# Fitting an antibody to the helices of acyl carrier protein

A tryptophan stood out at this site on an acyl carrier protein from Enterobacteriaceae, its broad ring set in a helix among glutamates, a histidine and an arginine. Facing it was an antibody Fv, made of the variable domains VH and VL. However plausible they seem, the structures and binding effects described here were all computed, not measured.

Target sequence: MPPSLAEVIHLIRSRCDGAPGFITTETRLVSGLGFCSDDMEELLHEAEWRFGVRFPSDENALRELFTLRPHEYLLTPQESQPLSPAWVLCRLRGAPLPVQADISVGDFFRGLTALCLKGGEM

Starting antibody: VH: QVQLVQSGAEVKKPGASVKVSCKAFGYTFTNYAMHWVRQAPGQGLEWVGWINLGSGNTRYAQKFQGRVTMTRDTSISTAYMELSRLRSDDTAVYYCARSLDDFDQPIMGYWGQGTMVTVSS VL: DIQMTQSPSSVSASVGDRVTIACQASQSISSFLNWYQQRPGKAPQLLIYKASTLQSGVPSRFSGSGSGTDFTLTINSLQPEDFATYYCQQYKSQTLTFGGGTKLEIK

Predicted starting complex, target first:
């Protein structure tokens, strides 16, 4: 069953310290709510149990699900740090350096909804 | 103040079915998930499955798929686990356990007292 | 299924000792691991969740650590009530599995 936006916001709020103000579809999880990669992994895991879905564990599959750019990393922040293997390769090739993905609440909601609907097709 | 009270011990023959109940007290029943875990005599813990007490959605361990049915009656705050086609190796104590919080993560914070099910000829 | 291996299967110790119990997963489970205590003849009780977070009411002599595949439960200064069987349980996958248990006995 696909989630409502209210359910998704409720779940995200449970991961925040204190009592955050307005959370909208445009609120950024990392820069706006302070999520680290551990918070992101916990959020995905809680959503899997709450909504009966399975997120892919592969960063390329996550990029496809959330429409991320090739140099964005959702769950593996060590790949975005200086001198990581990915970082070094990007530096040597003159490509954009790896960065921590910072998706919005809306991006998360859309990706989760797509997983819920895809599960129903099987 | 959360309390889970299970039905009494059962003795069954191979091939029969058993239905264990778990009545909940001290919280809003439909806000949480209920897990079922069993323990054969002298052995470790084995997860059987869970039920979302609000929606009625279930998930069963592969070993029990096709033999177990988990249900609930929200009007009396009671969860049920029924195991069919019983074998002697189904002899165990069966526990119900409630999730720790209302996000359905499988952190089993509160446990019933257990129900001994003995399967013998 | 993710397999959980506990070691040792049993350990003898004295009141006041420090004991460490290990739990190893067959694949990474991040920090999605719980520890339970089961006293003889009783239901299990939650001690630690998310690898290292103590459940309310659990004495501070209990601690958990680890992530990925290797986890430990440590009990500092054992008390008489700590002699029990301890189980780890992963919740990374949607099929939950327990370790085989570690029985802590009086020396």
């Amino acid at each position: 069953m696909p989630p409502s936006l209210a359910e998704v916001i409720h779940l995200i709020r449970s991961r925040c310290d204190g009592a955050p103000g307005f959370i909208t579809t445009e609120t950024r999880l990392v820069s706006g709510l302070g999520f680290c990669s551990d918070d992101m992994e916990e959020l995905l895991h809680e959503a899997e149990w709450r909504f009966g879905v399975r997120f892919p564990s592969d960063e390329n599959a996550l990029r496809e699900l959330f429409t991320l750019r090739p140099h964005e990393y959702l769950l593996t922040p060590q790949e975005s740090q200086p001198l990581s293997p990915a970082w070094v390769l990007c530096r040597l090739r003159g490509a954009p350096l790896p960065v921590q993905a910072d998706i919005s609440v809306g991006d998360f909601f859309r990706g989760l909804t797509a997983l819920c609907l895809k599960g129903g097709e099987m | 103040q959360v309390q889970l009270v299970q039905s009494g011990a059962e003795v069954k023959k191979p091939g029969a079915s058993v239905k264990v109940s778990c009545k909940a007290f001290g919280y809003t029943f439909t806000n949480y998930a209920m897990h079922w875990v069993r323990q054969a005599p002298g052995q470790g813990l084995e997860w059987v499955g869970w039920i979302n007490l609000g929606s009625g959605n279930t998930r069963y361990a592969q070993k029990f798929q096709g033999r177990v049915t988990m249900t609930r009656d929200t009007s009396i705050s009671t969860a049920y686990m029924e195991l069919s086609r019983l074998r002697s190796d189904d002899t165990a104590v069966y526990y119900c356990a409630r999730s720790l919080d209302d996000f359905d993560q499988p952190i089993m914070g509160y446990w019933g007292q257990g129900t001994m099910v003995t399967v013998s000829s | 299924d993710i397999q959980m291996t506990q070691s040792p299967s049993s350990v003898s110790a004295s009141v006041g000792d420090r004991v460490t119990i290990a739990c190893q997963a067959s694949q990474s489970i991040s920090s999605f691991l719980n520890w339970y205590q089961q006293r003889p003849g009783k239901a299990p009780q939650l001690l630690i969740y998310k690898a290292s977070t103590l459940q309310s009411g659990v004495p501070s002599r209990f601690s958990g650590s680890g992530s990925g595949t290797d986890f430990t439960l440590t009990i500092n200064s054992l008390q008489p009530e700590d002699f029990a069987t301890y189980y780890c349980q992963q919740y990374k996958s949607q099929t939950l599995t327990f370790g085989g248990g570690t029985k802590l006995e009086i020396k």

Numbering runs sequentially along each chain, without an antibody numbering scheme. Antibody residues carry a VH or VL label, and unlabelled residues belong to the target.

In the starting model, the target's tryptophan, Trp49, lay against VH Trp50, VH Pro106, VL Gln94 and VL Leu96. The third VH binding loop, CDR-H3, reached across to the helix bearing His10, while VL faced Glu41, Glu42 and His45. Each mutant was made from the running best, initially this antibody, and compared with it.

## CDR-H3 and the rim around Trp49

The first mutant combined VH Phe103→Gln with VL Phe32→Thr. The VH ring had rested on His10, Leu11 and Ser14, and the VL ring on Glu41, Glu42 and His45. The variant was predicted to bind the target far worse. No reliable bound arrangement emerged, perhaps because smaller polar side chains could not replace the packing of the rings.

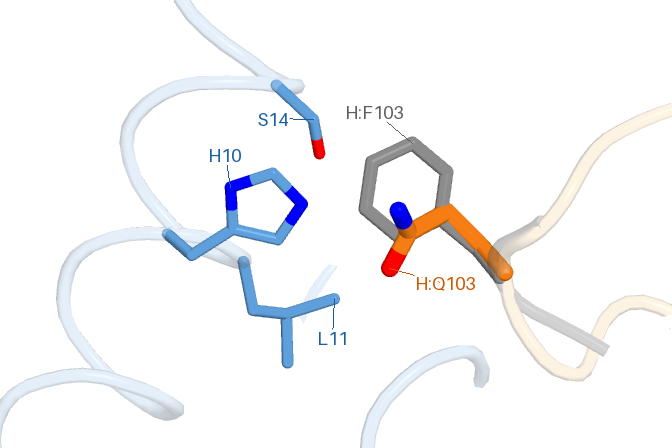
VH Phe103→Gln overlaid on the earlier pose near His10, Leu11 and Ser14, with the old side chain gray, the new one orange and target residues blue. Each close-up shows one of several predicted models, with close polar atoms joined by dashes; the discussion ignores those that don't recur across predictions.

Next came VH Ala33→Gly and VH Pro106→Lys. The alanine, in CDR-H1, had no consistent target contact, while the proline leaned on Trp49. The prediction was that this pair might well bind more tightly, and it became the running best. VH Lys106 kept the Trp49 contact, lay along His45 and hydrogen-bonded to that residue's side chain and backbone. VH Arg59 also engaged Trp49, although VH Asp104 lost its salt bridge to Arg50. Lysine's greasy stem and polar tip plausibly suited this spot, but the glycine's share could not be separated.

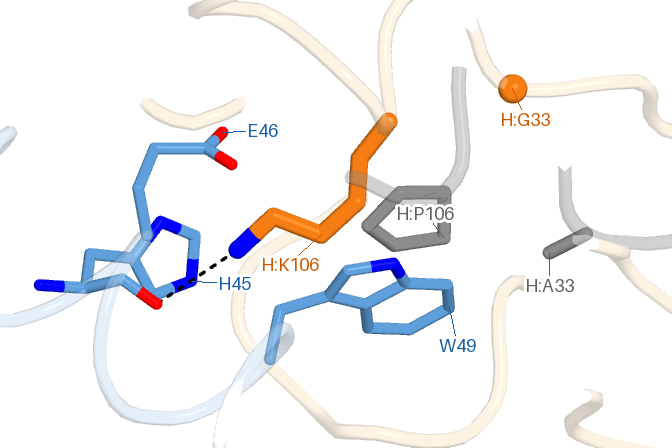
VH Pro106→Lys and VH Ala33→Gly, shown with His45, Glu46 and Trp49.

VH Arg59→Met and VL Gln94→Val replaced polar neighbours of Trp49, which had hydrogen-bonded to the backbones of Trp49 and Glu48, respectively. With these mutations, engagement with the target was expected to be impaired. The antibody adopted a different pose, with both new side chains against His45 and the methionine also on Trp49. The lost hydrogen bonds may have helped to fix the earlier orientation.

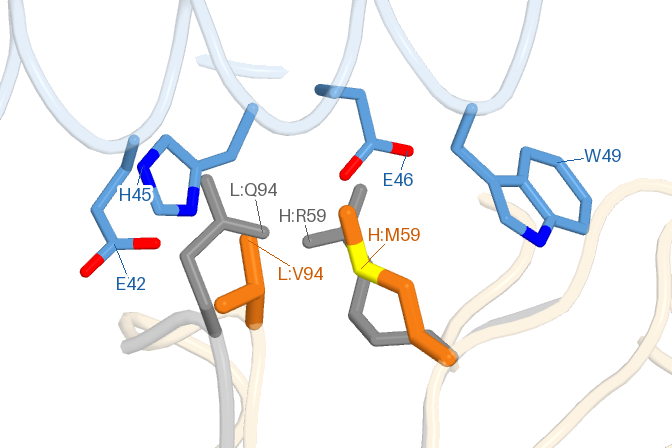
VL Gln94→Val and VH Arg59→Met near Glu42, His45 and Trp49, with the old antibody overlaid on the new pose.

Within CDR-H3, VH Asp102→Glu was paired with VH Phe103→Trp. The aspartate had touched His10 and Ser14 and formed a salt bridge with Arg50, while the phenylalanine lay among Leu11, Ser14, Arg15, Glu42, Leu43 and Glu46. This mutant was predicted to bind more tightly than the running best, and both mutations were carried forward.

In a shifted pose, VH Glu102 kept the Arg50 bridge. VH Trp103 spread across Glu7, His10, Leu11, Ser14 and Arg50, its backbone hydrogen-bonding to Arg15. Elsewhere, VH Asn31 met Arg50 and VH Arg59 paired with Glu48, though some earlier hydrogen bonds disappeared. The larger ring and longer acid may together have spanned the two helices more comfortably.

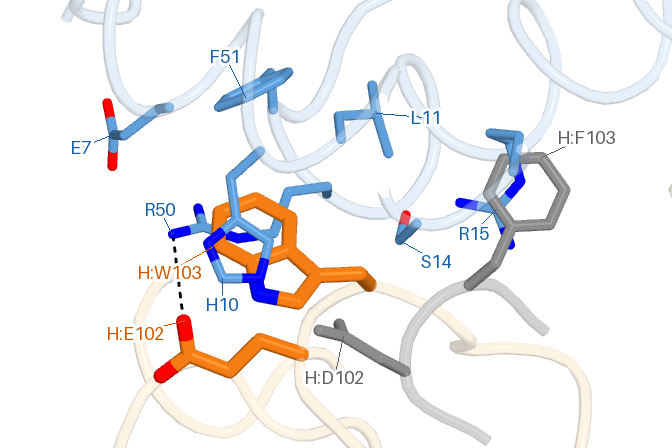
VH Phe103→Trp and VH Asp102→Glu, shown with Glu7, His10, Leu11, Ser14, Arg15 and Arg50.

## The His10 helix and its neighbours

VH Arg59→Glu and VH Trp103→Asp put acids in place of the arginine paired with Glu48 and the ring lying between the His10 helix and Arg50. The variant bound far worse, according to the prediction. The pose shifted, leaving VH Glu59 only grazing His45 and VH Asp103 in contact with His10 alone. Repulsion from Glu48 and the loss of broad packing were both likely costs.

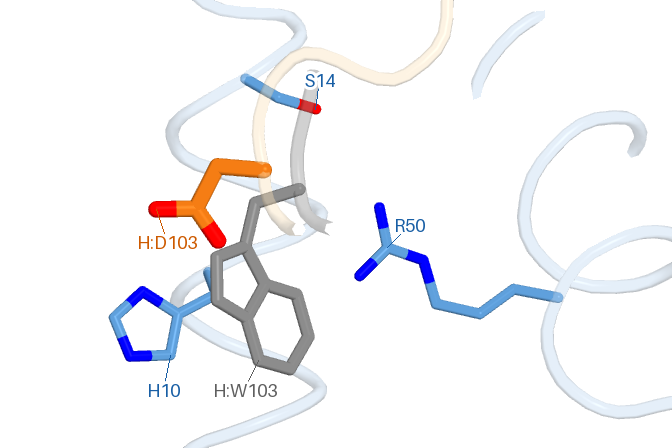
VH Trp103→Asp near His10, Ser14 and Arg50, with the old antibody overlaid on the new pose.

Another mutant joined VH Asp104→Pro to VL Ser30→Asn. The aspartate had formed a salt bridge with Arg15 while sitting close to the like-charged Glu42, and the serine had touched Asp38. Modelling suggested that the pair might well bind far less tightly than the running best, and gave no dependable pose. Proline restricts the backbone and could have distorted CDR-H3, although the asparagine may also have contributed.

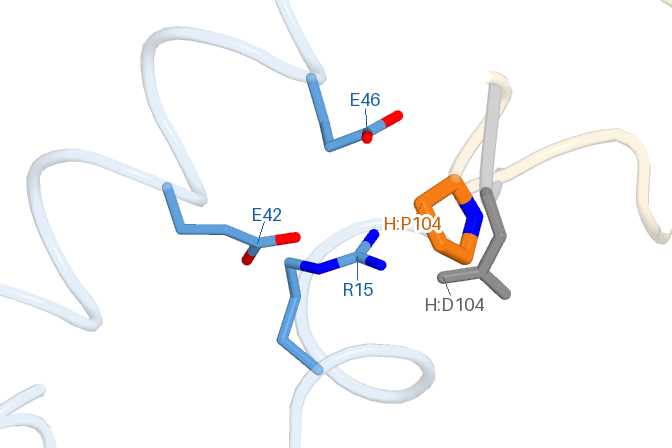
VH Asp104→Pro overlaid on the earlier pose beside Arg15, Glu42 and Glu46.

VH Trp103→Tyr changed only the ring that covered Glu7, His10, Leu11, Ser14 and Arg50. With tyrosine there, predicted engagement was severely impaired. The antibody could not be placed with confidence. Because this mutation stood alone, it suggested that being aromatic was not enough, and that this loop relied on the size or shape of tryptophan's double ring.

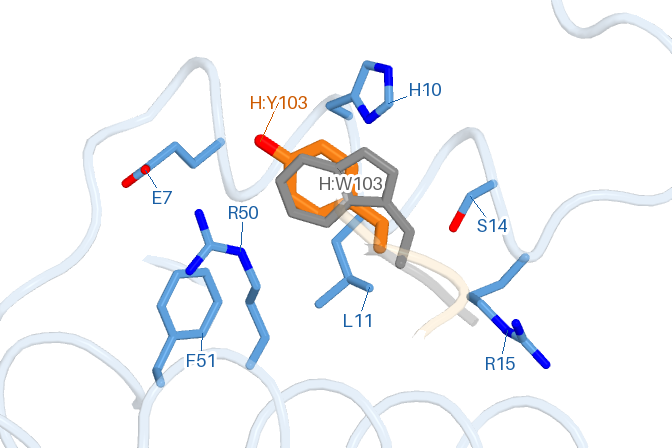
VH Trp103→Tyr, shown with Glu7, His10, Leu11, Ser14 and Arg50.

## From Glu48 and Trp49 across to Arg50

In CDR-L3, VL Gln94→Asp came with VL Leu96→Asn. Both old residues had pressed against Trp49, and the glutamine also touched His45 and hydrogen-bonded to Glu48 and Trp49. The mutant was expected to bind much less tightly than the running best. No trustworthy complex was available to inspect, but an acid near Glu48 and less hydrophobic cover for Trp49 were plausible liabilities.

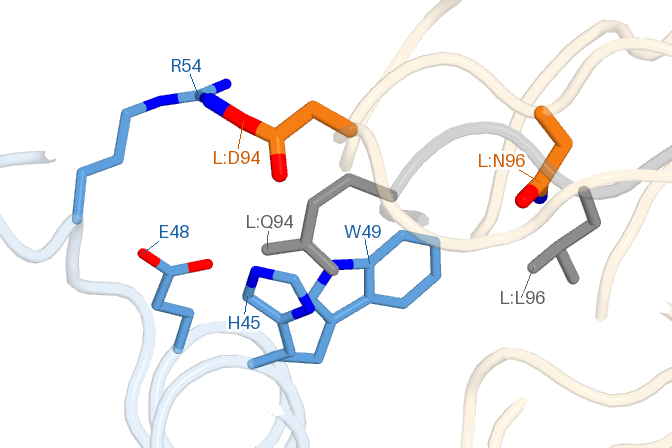
VL Gln94→Asp and VL Leu96→Asn, shown with His45, Glu48, Trp49 and Arg54.

In CDR-H2, VH Asn57→Phe accompanied VH Arg59→Lys. The asparagine had merely brushed Gly52, whereas the arginine paired with Glu48 and lay on Trp49. Computed binding was far worse. Locally, things looked reasonable: the lysine kept both interactions, and the phenylalanine covered Glu48, Gly52, Val53 and Arg54. However, the pose shifted, and VH Trp103 lost its Ser14 contact and its hydrogen bond to Arg15. New packing at one edge may have come at the expense of the fit elsewhere.

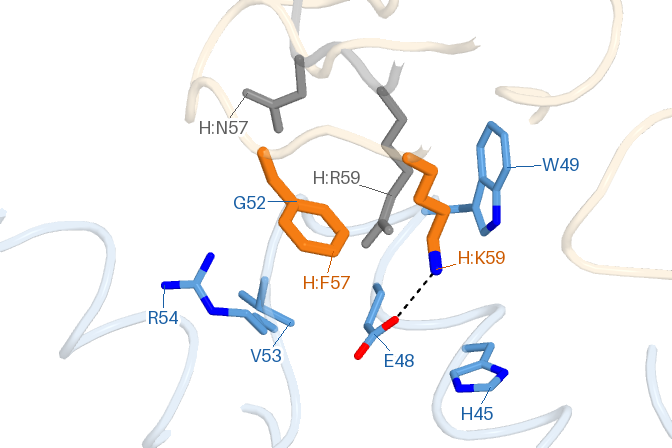
VH Arg59→Lys and VH Asn57→Phe, shown with Glu48, Trp49, Gly52, Val53 and Arg54.

VH Trp103→Tyr was then combined with VL Gln94→Lys, altering both the ring on the His10 helix and the amide bonded to Glu48 and Trp49. The model indicated that this variant might well bind far less tightly than the running best. It yielded no convincing pose, as with the tyrosine alone, so a positive charge near Glu48 apparently offered no rescue.

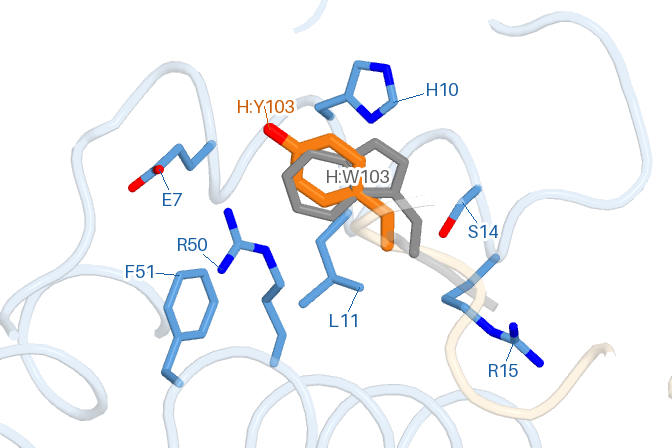
The VH Trp103→Tyr mutation of this pair, with His10, Leu11, Ser14, Arg15 and Arg50.

The next mutant carried VL Phe32→Tyr and VL Gln94→Lys. The phenylalanine had rested on Asp38 and Glu42, and the glutamine had engaged His45, Glu48 and Trp49. With both changes, engagement was predicted to be greatly impaired. The tyrosine gained a hydrogen bond to Asp39 and the lysine a salt bridge to Glu48, but the lysine no longer touched Trp49 and sat near the positive Arg54. Those costs may have outweighed the new bonds.

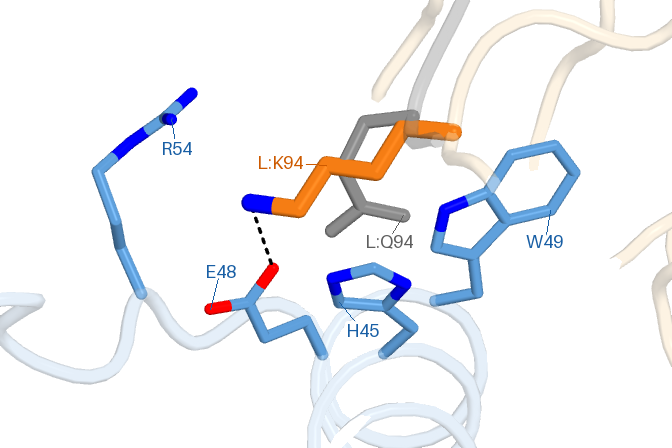
VL Gln94→Lys, shown with His45, Glu48, Trp49 and Arg54.

VH Trp103→Phe and VH Gln105→Leu replaced the ring spanning the helices and a glutamine that touched Trp49 and bonded through its backbone to Glu46. Expected binding was much weaker than for the running best. The leucine lay against Trp49 and Arg50 without the Glu46 bond, and the phenylalanine reached only His10. Phenylalanine had packed more widely in earlier designs, so its fit probably depended on the surrounding loop.

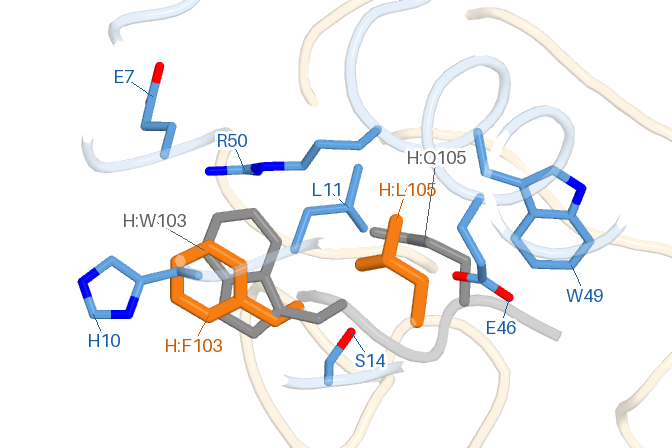
VH Trp103→Phe and VH Gln105→Leu, shown with His10, Leu11, Glu46, Trp49 and Arg50.

VH Asn31→Asp with VH Trp103→Phe changed residues that had both leaned on Arg50, the tryptophan also covering the His10 helix. This variant was predicted to bind far worse. Its placement was too uncertain to show whether the new acid paired with Arg50. The smaller ring was a reasonable suspect, though that mutation was never tested alone.

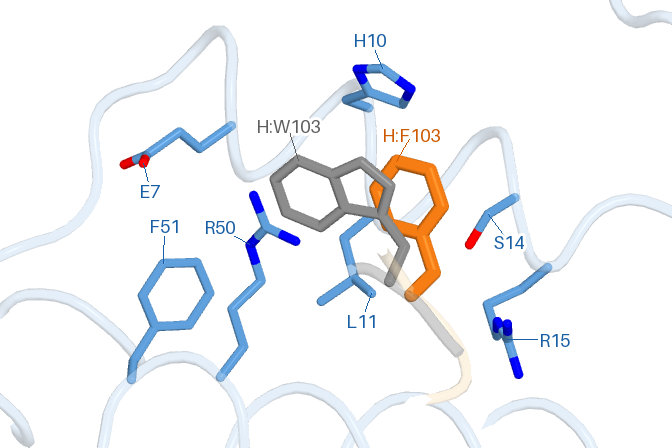
VH Trp103→Phe, shown with Glu7, His10, Leu11, Ser14 and Arg50.

## Charged side chains in CDR-H2 and CDR-H3

VH Trp103→Asp and VH Lys106→Phe removed the ring facing the His10 helix and added one where lysine had touched Trp49. By prediction, the pair might well bind far less tightly than the running best. No clear bound structure emerged. A ring beside Trp49 seemingly could not make up for the missing tryptophan, and may have been a poor fit itself.

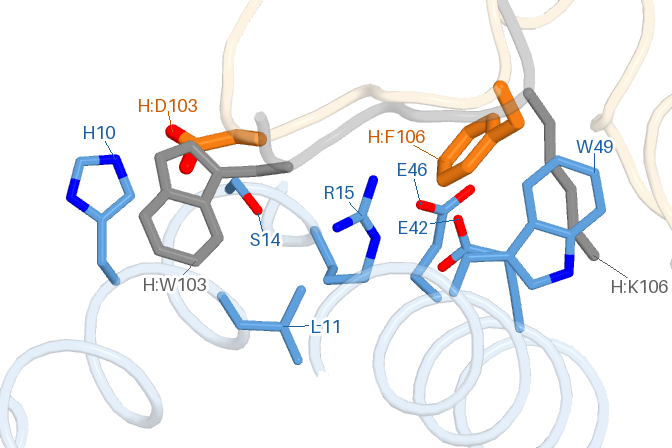
VH Trp103→Asp and VH Lys106→Phe overlaid on the earlier pose near His10, Arg15, Glu46 and Trp49.

VH Arg59→Ile, made on its own, removed a side chain that paired with Glu48 and rested on Trp49, close to the like-charged Arg54. Modelled engagement was sharply impaired. Isoleucine still touched Trp49 but could form no salt bridge, and contacts from VH Asn31 to Arg50 and VL Phe32 to Asp38 also vanished. The Glu48 pairing appeared to be worth more than any relief from Arg54, although the earlier lysine mutant showed that keeping it was no guarantee.

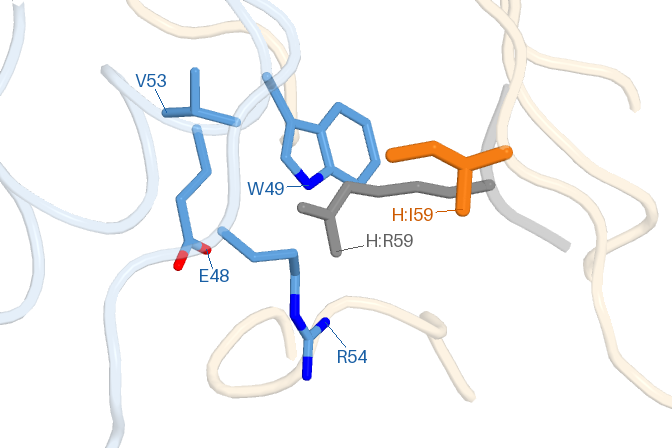
VH Arg59→Ile, shown with Glu48, Trp49, Val53 and Arg54.

VH Glu102→Arg and VH Lys106→Arg replaced the salt-bridge partner of Arg50 and the lysine lying on Trp49. The mutant was expected to bind far less tightly than the running best, and its pose remained unresolved. Reversing the charge beside Arg50 was the likeliest explanation, though the bulkier tip at VH 106 could also have mattered.

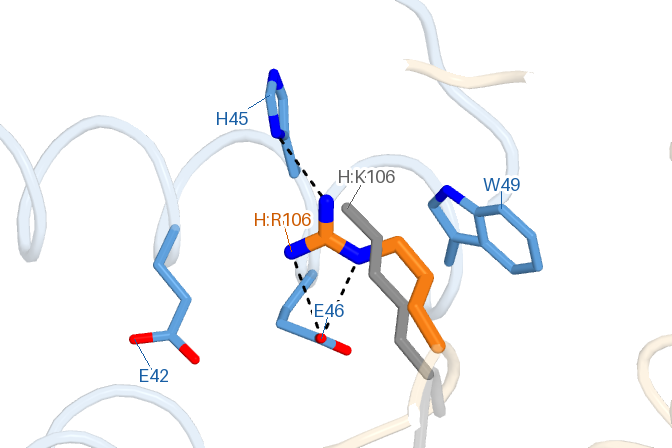
VH Lys106→Arg, shown with Glu42, His45, Glu46 and Trp49.

VH Asp104→Ser neutralized the acid that paired with Arg15 while lying near Glu42. The variant was predicted to bind the target better and became the running best. Serine made only glancing contact with Arg15 and Glu46, while the backbone of VH Lys106 gained a hydrogen bond to Glu46. Removing a charge from these acidic surroundings probably repaid the lost salt bridge, without the backbone restriction of the proline tried earlier.

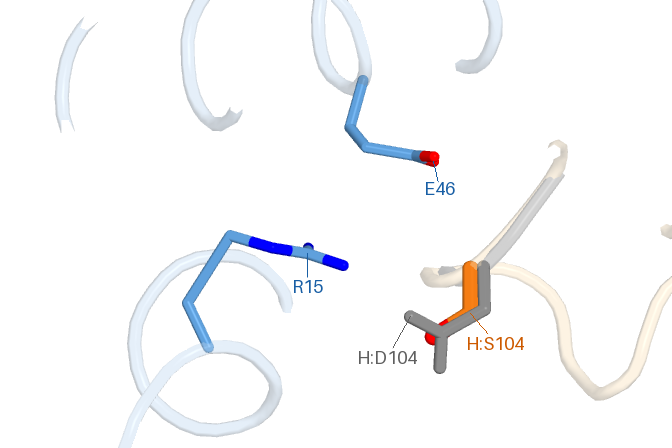
VH Asp104→Ser, shown with Arg15 and Glu46.

## The interface as a whole

That serine mutant was the best design overall, with far better predicted binding than the start. It carried Ala33→Gly, Asp102→Glu, Phe103→Trp, Asp104→Ser and Pro106→Lys, all in VH.

Final antibody: VH: QVQLVQSGAEVKKPGASVKVSCKAFGYTFTNYGMHWVRQAPGQGLEWVGWINLGSGNTRYAQKFQGRVTMTRDTSISTAYMELSRLRSDDTAVYYCARSLDEWSQKIMGYWGQGTMVTVSS VL: DIQMTQSPSSVSASVGDRVTIACQASQSISSFLNWYQQRPGKAPQLLIYKASTLQSGVPSRFSGSGSGTDFTLTINSLQPEDFATYYCQQYKSQTLTFGGGTKLEIK

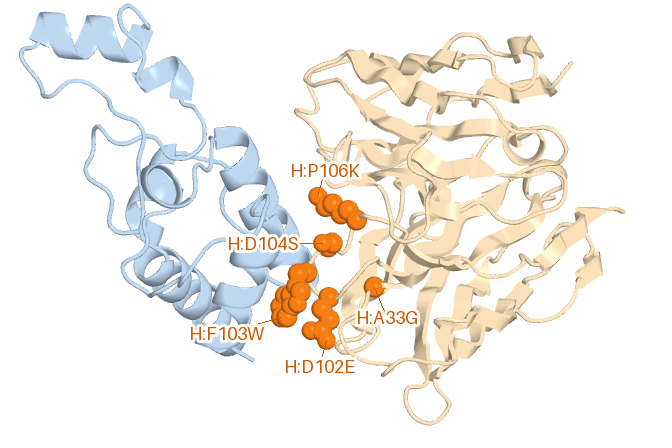
The final complex, with the target pale blue, the antibody pale orange and side chains that differ from the start as orange spheres.

The predictions favored a CDR-H3 that spanned both helices: tryptophan at VH 103 against the His10 helix and Arg50, an acid at VH 102 to pair with Arg50, and a small, neutral serine at VH 104. Around Trp49, they favored side chains that could both pack and make polar bonds, namely VH Arg59, VH Lys106 and VL Gln94, supported by VH Trp50, VH Gln105 and VL Leu96. Along the acidic edge, the best model kept VL Phe32 on Asp38 and Glu42, and VL Lys92 paired with Asp38 and Glu41. The evidence was clearest at VH 59, 103 and 104, where single mutations isolated the effect.

The predictions argued against shrinking the ring at VH 103 or removing the positive charge facing Glu48. Less directly, they disfavored a positive charge facing Arg50, proline at VH 104 and either charge at VL 94. Added packing or a new salt bridge was no sure gain in these models, especially when it loosened the hold on Trp49 or the His10 helix.